User: How can a small helical binder cover an exposed greasy patch while also satisfying the polar loops beside it? The target is a histidine phosphatase family protein from Bacteroidota, possibly just one domain of it.

Target sequence: MKIILIRHAEKPKKGDNLTCQGFNRSVKLPAIIRERYGVPGYIYVPSIGRGESTKHSRMFQTVLPLAIKYNLAINSQFKVDDSMGLAADILKKKGTVLVVWQHTAIPRIVNALGIRGTPKWPEDDYDSIWTIDFSGSKPKMKIEKENLTASESCAF

Starting minibinder, 67 residues: MKRKRREADELIYFLVRLYPNRDRFPKKNFEKQMRDVLRALKVFYSKEEIKEIIEEKGGDKELFKFL

Predicted structure:
Amino acid sequence: MKIILIRHAEKPKKGDNLTCQGFNRSVKLPAIIRERYGVPGYIYVPSIGRGESTKHSRMFQTVLPLAIKYNLAINSQFKVDDSMGLAADILKKKGTVLVVWQHTAIPRIVNALGIRGTPKWPEDDYDSIWTIDFSGSKPKMKIEKENLTASESCAF
Amino acid sequence: MKRKRREADELIYFLVRLYPNRDRFPKKNFEKQMRDVLRALKVFYSKEEIKEIIEEKGGDKELFKFL
Repeated sequence: MKIILIRHAEKPKKGDNLTCQGFNRSVKLPAIIRERYGVPGYIYVPSIGRGESTKHSRMFQTVLPLAIKYNLAINSQFKVDDSMGLAADILKKKGTVLVVWQHTAIPRIVNALGIRGTPKWPEDDYDSIWTIDFSGSKPKMKIEKENLTASESCAF
Repeated sequence: MKRKRREADELIYFLVRLYPNRDRFPKKNFEKQMRDVLRALKVFYSKEEIKEIIEEKGGDKELFKFL
């Protein structure tokens, strides 16, 4: 069992969504995830609010190209700050789990999964991949990178 | 009075940008997800409002078939 955690793709300094760079990253993400980890069996993003706001839709947008490519369901049952509920649900799964989340909450999720001494996710980091491997006697965390310099082009 | 901008407007814009890239995806998967996402946005907008936002963002009118 392997858990893969990434932040949403690039967001603007002001505004509510992905930049053109963030969009370009999201379209490239499926190949990177498949090549390194295989097609995930499970995808988690934070719940999107009802009413006049769709808070946290950046995480949904980031993973939507991957979900479309491989016809995958996206689980959005847990609020962004419900790290314990999310971790408990993940631990019931078998196979590869992809988590796309808010950078300040990722360390709390990793802690809830049983990793101690978790570093902070850097504020301007959209390229890191945190992995937790449960195949051994103890969970083992690594920090990897997409190594993707996503285009800033708005030409679509 | 101008309509307050919402994050849902930006999700429609994401779909507008994604539509020209549709050949990167299996057609049935793509059409299903476009339909599911656009119909879920009816929590925030009427069908007519979604069409207006698609046009405002310069989107392909073919997207209307998913509403």

Advisor: It needs nonpolar side chains to shield the patch from water and polar ones to replace the loops' hydrogen bonds to solvent. Here the binder's first helix runs from the target's Asp16, Asn17 and Thr54 across its Phe60, Leu64 and Phe23, while the following loop and second helix meet target Ile68. Structures and outcomes alike are computed, with no assay behind them.

User: What does R3K+E7N+D9K do?

Advisor: Predicted binding is improved, and this candidate becomes the incumbent, the design that further substitutions build on. Binder Glu7 hydrogen bonds to target Lys55 and Ser57, whereas Asn7 bonds to the backbone of target Thr54. Binder Lys3 grazes target Glu52, and position 9 has no lasting contact. Removing a negative charge near target Asp16 may help, though no substitution is isolated.

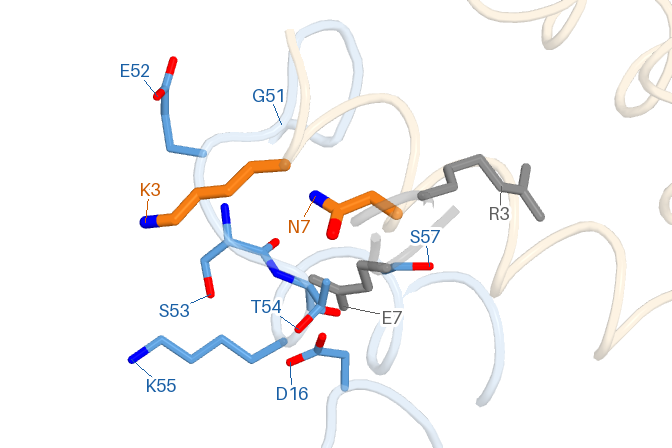
E7N and R3K near target Asp16, Glu52 and Thr54, with old side chains gray, new ones orange and target residues blue. Dashes in these pictures mark polar contacts in a single prediction; a bond that most other predictions lack is treated as absent in the text.

User: And L11H+R17Q+F25M?

Advisor: It is predicted to be severely damaging. In the incumbent, Leu11 rests on target Phe60, Arg17 on target Phe23 and Phe156, and Phe25 on target Pro65, Ile68 and Lys69. The candidate cannot be placed reliably, so its contacts are unknown, but it disturbs all of these packing sites at once.

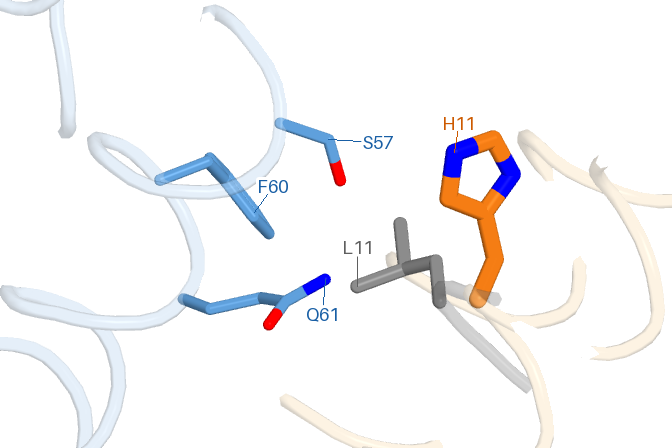
L11H overlaid on the earlier pose, near target Ser57, Phe60 and Gln61.

User: What about N21I alone?

Advisor: This is computed to be favorable and is carried forward. In the binder's loop, Asn21 only brushes target Phe23, while Ile21 settles against both Phe23 and Val27. A branched hydrocarbon probably suits that nonpolar surface better than an amide.

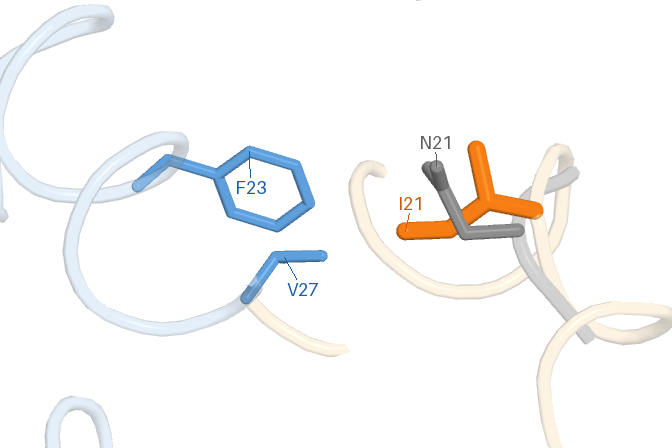
N21I beside target Phe23 and Val27.

User: How does L15M+R17M+I21M fare?

Advisor: Predicted binding is greatly reduced. Binder Met15 gains packing against target Leu64, and the other methionines keep their predecessors' nonpolar partners. However, the hydrogen bonds from binder Arg17 to the backbone of target Leu18 and Thr19 disappear. That loss, or the cost of ordering flexible methionines, could contribute.

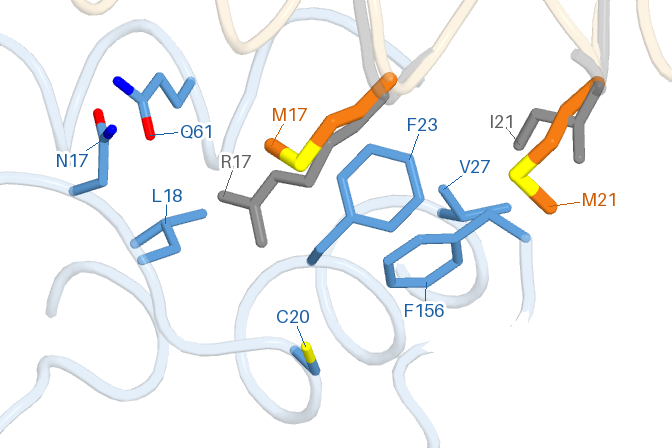
R17M and I21M near target Leu18, Phe23, Val27 and Phe156.

User: What happens with K4A+L18N?

Advisor: The pair is computed to be strongly unfavorable, with no dependable bound arrangement. The incumbent's Lys4 lies against target Gly49 and its Leu18 against target Phe23. Putting an amide beside that ring is a plausible cost, though it cannot be separated from shortening the lysine.

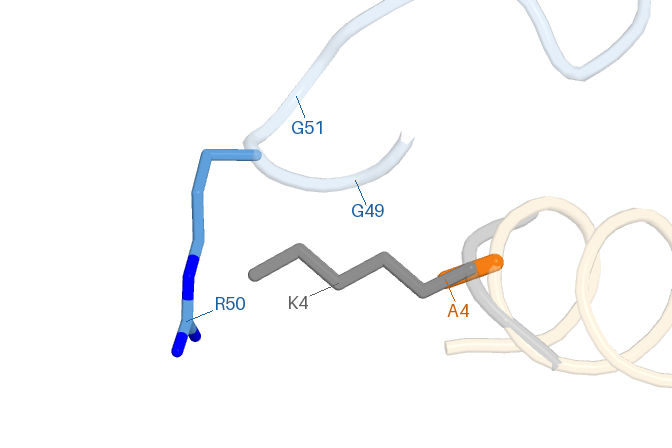
K4A overlaid on the earlier pose, near target Gly49, Arg50 and Gly51.

User: And K4T+F14I+N29E?

Advisor: This is predicted to be very damaging, and its placement is uncertain. Binder Phe14 had covered target Phe23, Gln61, Leu64 and Pro65, while binder Asn29 hydrogen bonded to the backbone of target Ile68 and Lys69. Glutamate cannot donate such bonds, which is one possible explanation.

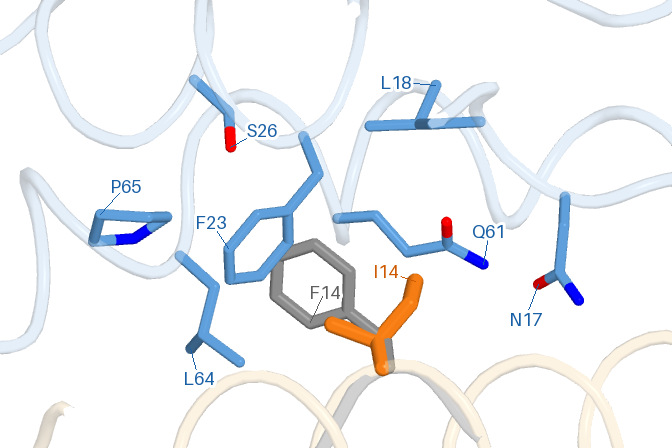
F14I overlaid on the earlier pose, among target Phe23, Gln61, Leu64 and Pro65.

User: What comes of E10R+F14E+R17Y?

Advisor: Predicted binding is sharply reduced. Binder Arg10 stays beside target Asp16 and Asn17, removing a like-charge pairing. But binder Glu14 loses target Leu64 and Pro65, and binder Tyr17 lacks arginine's hydrogen bonds to the target backbone. A carboxylate against target Phe23 may cost more than the charge relief returns.

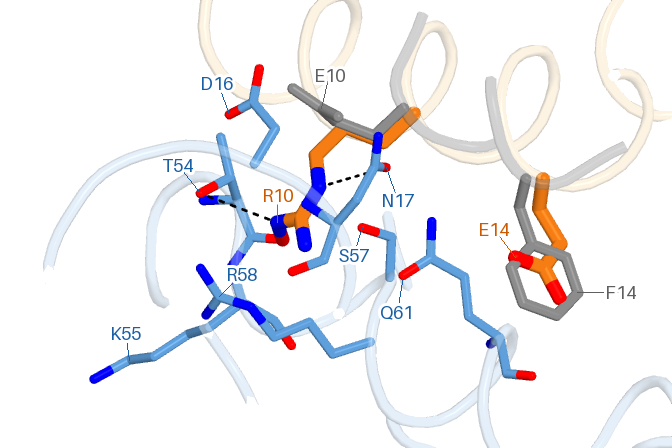
E10R and F14E near target Asp16, Asn17 and Gln61.

User: How about Y13D+F14I?

Advisor: It is predicted to be advantageous and becomes the incumbent. Binder Tyr13 hardly reaches target Asn17, whereas Asp13 hydrogen bonds to it. Binder Ile14 keeps target Phe23, Gln61 and Leu64 but gives up Pro65, and the binder's Leu18 now meets target Leu64. Isoleucine can therefore serve at position 14, suggesting that the earlier F14I candidate suffered from its other substitutions or their combination.

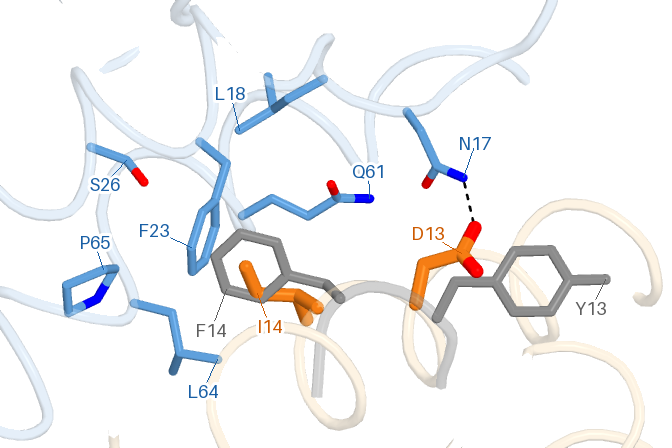
F14I and Y13D near target Asn17, Phe23, Gln61 and Leu64.

User: What does I14R do?

Advisor: On its own it is computed to be highly unfavorable. No reliable complex emerges once arginine replaces the isoleucine lying against target Phe23, Gln61 and Leu64. Together with the glutamate candidate, this suggests that the site resists burying a charge of either sign.

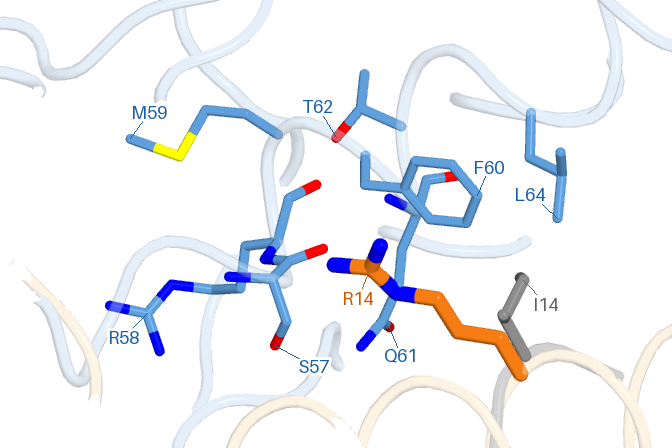
I14R overlaid on the earlier pose, near target Phe60, Gln61 and Leu64.

User: And R17F?

Advisor: Predicted binding is reduced. Binder Phe17 reaches target Phe23, Val27 and Phe156, but forfeits arginine's hydrogen bond to the backbone of target Leu18. The binder's own Leu18 and Ile21 also lose their packing on target Phe23, so the new ring seems to gain contact at its neighbors' expense.

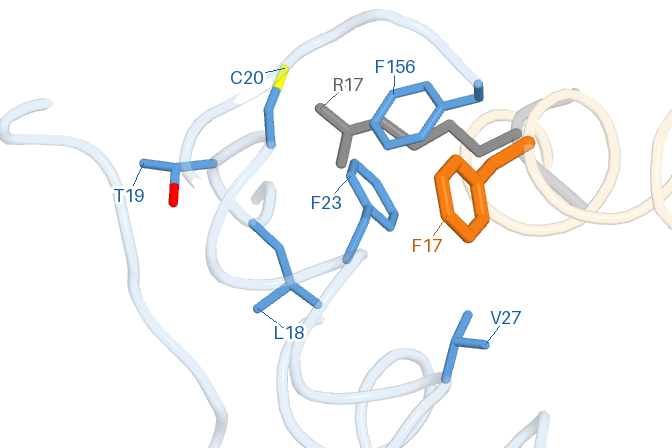
R17F among target Leu18, Phe23, Val27 and Phe156.

User: What is the result of N7E+L11I+R17P?

Advisor: It is predicted to be heavily damaging. Binder Glu7 sits more firmly against target Ser53 and Thr54, and binder Ile11 touches target Ile48 as well as Phe60. Binder Pro17 still meets target Phe23 but loses the bond to target Leu18. Proline also lacks a backbone amide hydrogen and may distort the first helix.

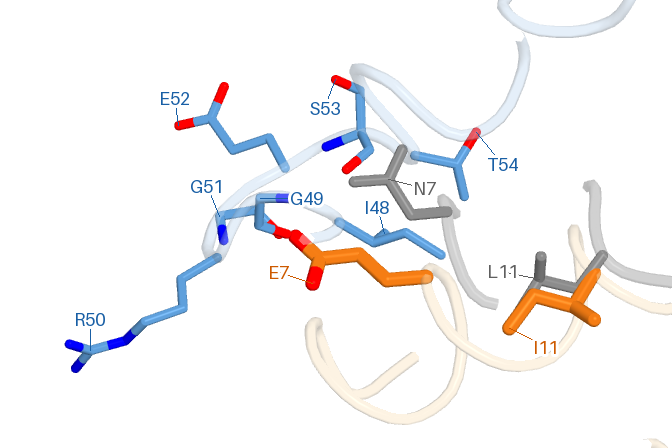
N7E and L11I near target Ile48, Ser53 and Thr54.

User: What about E10K+D13N+L15I?

Advisor: This is computed to be markedly unfavorable. Binder Lys10 replaces an acid near target Asp16, yet forms no salt bridge and leaves target Asn17. Binder Asn13 loses aspartate's hydrogen bond to that same asparagine, and binder Ile15 loses a faint touch on target Leu64. The weaker hold on target Asn17 may matter.

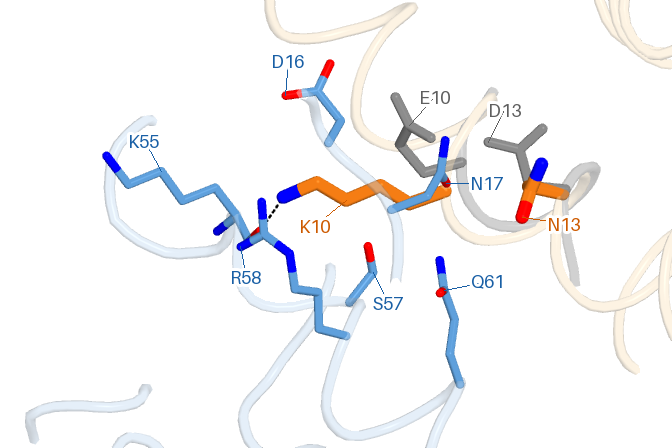
E10K and D13N near target Asp16, Asn17 and Ser57.

User: And N7E+R17P+S46T?

Advisor: Predicted binding is reduced, so the incumbent stays. Binder Glu7 gains a hydrogen bond to the backbone of target Gly49, and binder Glu10 gains one to target Ser57, while position 46 stays out of contact. Binder Pro17 again drops the bond to target Leu18, and its cost may outweigh those gains.

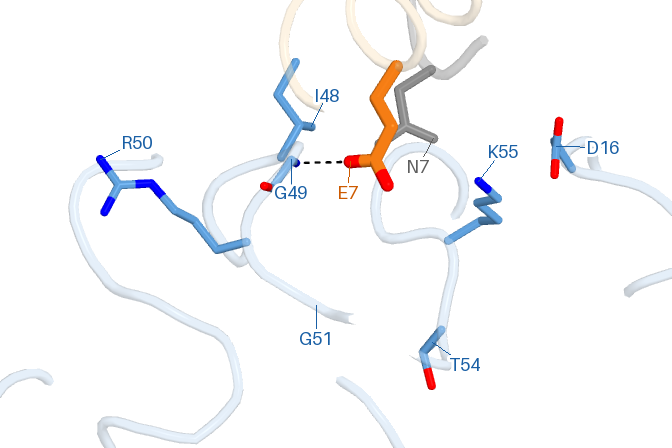
N7E near target Ile48, Gly49 and Thr54.

User: What does the reversal D13Y show?

Advisor: It is computed to be unfavorable. Binder Tyr13 leans on target Asn17 without aspartate's hydrogen bond, and added packing elsewhere, on target Thr54 and Phe156, does not compensate. This isolates a preference for Asp13 in the binder, probably because of that bond.

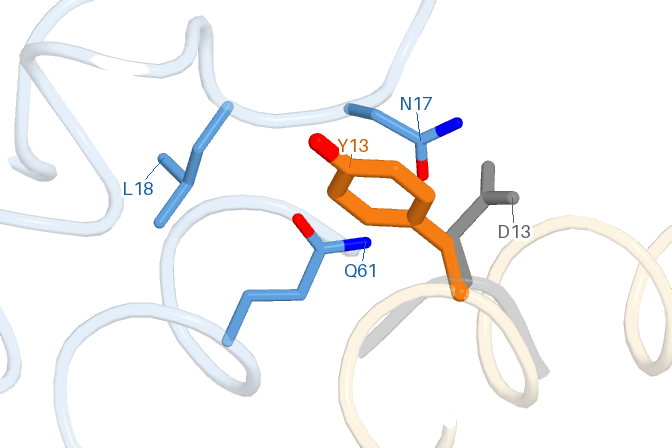
D13Y beside target Asn17, Leu18 and Gln61.

User: How does K4L+E10N+I14F fare?

Advisor: Predicted binding is improved, and all three substitutions enter the incumbent. Binder Asn10 hydrogen bonds to target Asp16, where glutamate had placed a like charge. Binder Phe14 keeps isoleucine's partners and adds target Leu18, Ser26 and Pro65, while binder Leu4 skims target Ile48 and Gly51. Binder Asn7 gains a hydrogen bond to target Ser57, though binder Arg17 loses its bond to the target backbone. Charge relief and broader aromatic packing are both plausible contributors.

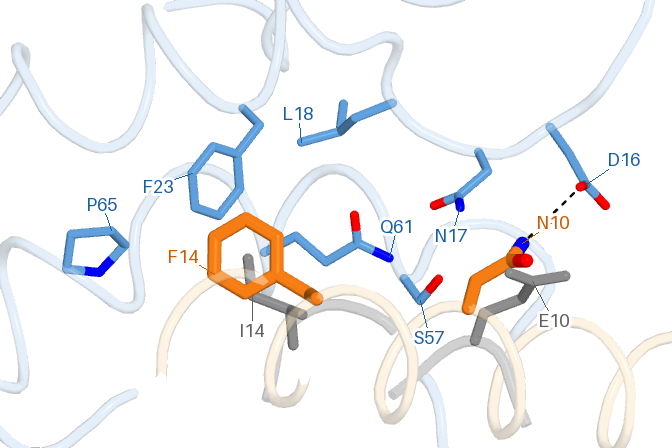
I14F and E10N near target Asp16, Asn17, Phe23 and Pro65.

User: What happens with K3M+L18A+F44A?

Advisor: It is predicted to be severely damaging, leaving no trustworthy pose. The incumbent's Lys3 and Phe44 make no persistent target contact, while its Leu18 rests on target Phe23. Alanine may leave that ring uncovered, and removing large side chains could also loosen the binder's own fold.

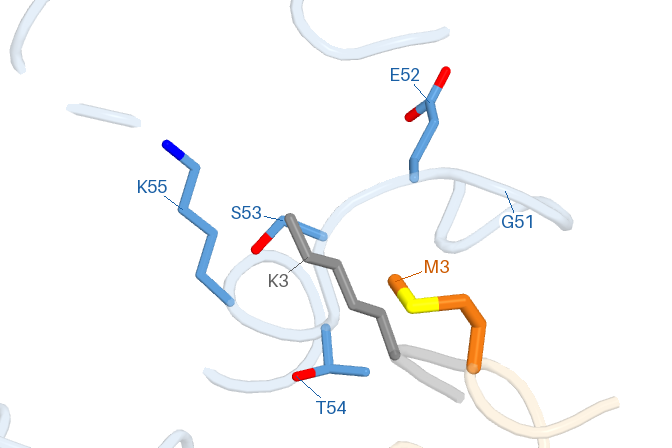
K3M near target Gly51, Glu52 and Ser53.

User: And L11I+R17P?

Advisor: Predicted binding is greatly reduced. Binder Ile11 keeps target Phe60 but loses Ser57, and binder Asn10 loses its bond to target Asp16. Binder Pro17 touches target Phe156 as well as Phe23, and binder Gln33 gains a bond to the backbone of target Leu72. Both new residues suit a helix less well than those they replace, which may shift the polar contacts.

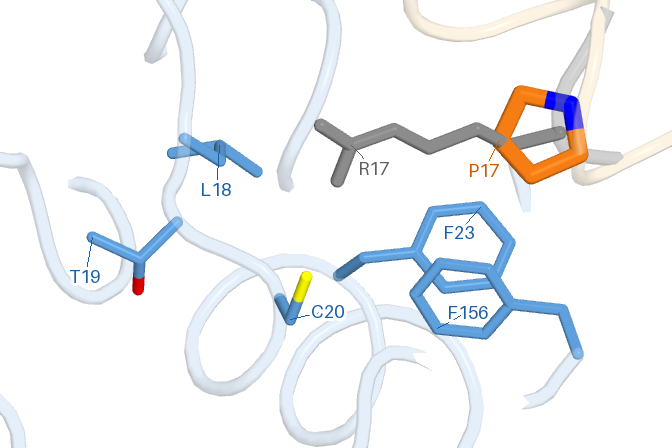
R17P near target Leu18, Phe23 and Phe156.

User: What about R17N+I21L+F30I?

Advisor: The combination is computed to be strongly unfavorable. It alters binder Arg17 and Ile21, both on target Phe23, along with binder Phe30 on target Ile68. With no credible placement for the candidate, contacts cannot say which substitution is responsible.

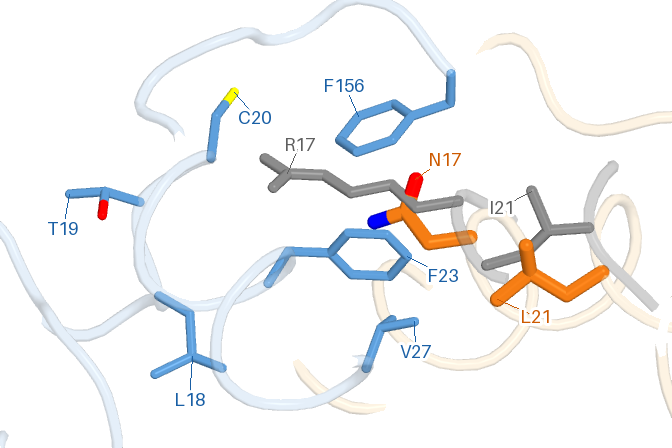
R17N and I21L overlaid on the earlier pose, near target Phe23 and Val27.

User: And R6N+L18F+F25I?

Advisor: This is predicted to be very damaging, and the binding mode is unresolved. Asparagine cannot keep the salt bridge from binder Arg6 to target Asp16. Binder Phe18 might crowd target Phe23, and binder Ile25 might cover target Pro65, Ile68 and Lys69 less well than a ring does.

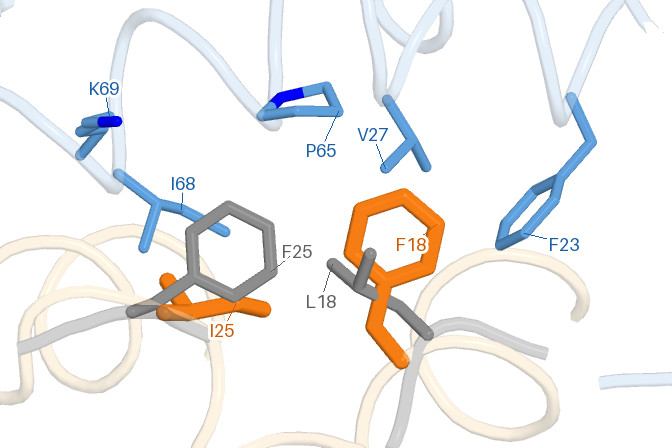
L18F and F25I overlaid on the earlier pose, near target Phe23, Pro65 and Ile68.

User: Which design comes out best overall?

Advisor: The one carrying R3K+K4L+E7N+D9K+E10N+Y13D+N21I, with the binder's Phe14 restored. Its predicted binding is greatly improved over the start, and its interface is modelled with confidence.

Final sequence: MKKLRRNAKNLIDFLVRLYPIRDRFPKKNFEKQMRDVLRALKVFYSKEEIKEIIEEKGGDKELFKFL

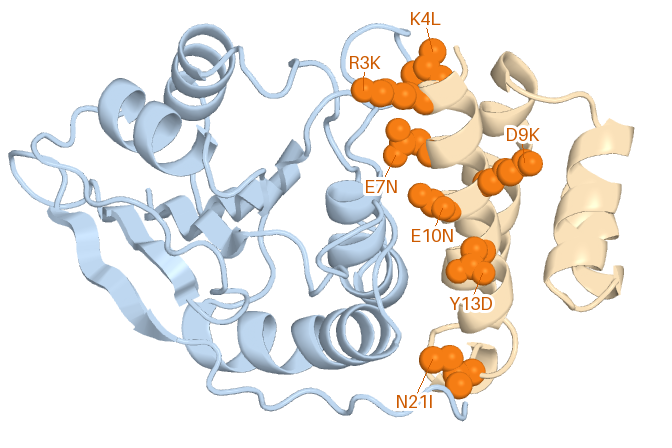
The whole final complex, with the target pale blue, the binder pale orange and side chains that differ from the start as orange spheres.

User: So what does this target want from a binder?

Advisor: The predictions favor a nonpolar cluster around target Phe23: phenylalanine at binder position 14, with isoleucine also workable, leucine at 18 and isoleucine at 21, flanked by Arg17. Binder Leu11 and Val37 cover target Phe60, while binder Phe25 and Phe30 lie against target Ile68 and binder Asn29 hydrogen bonds to the backbone there.

At the polar edge, they favor hydrogen bonding partners: binder Asn7 for target Ser57, binder Asn10 and a salt-bridging Arg6 for target Asp16, and binder Asp13 for target Asn17.

They disfavor charge at binder position 14, phenylalanine at 17 and tyrosine in place of Asp13. Candidates with proline at 17, or with replacements for binder Leu11, Leu18 or Phe25, also consistently fall behind, although those substitutions always come with others and their individual costs remain inferences.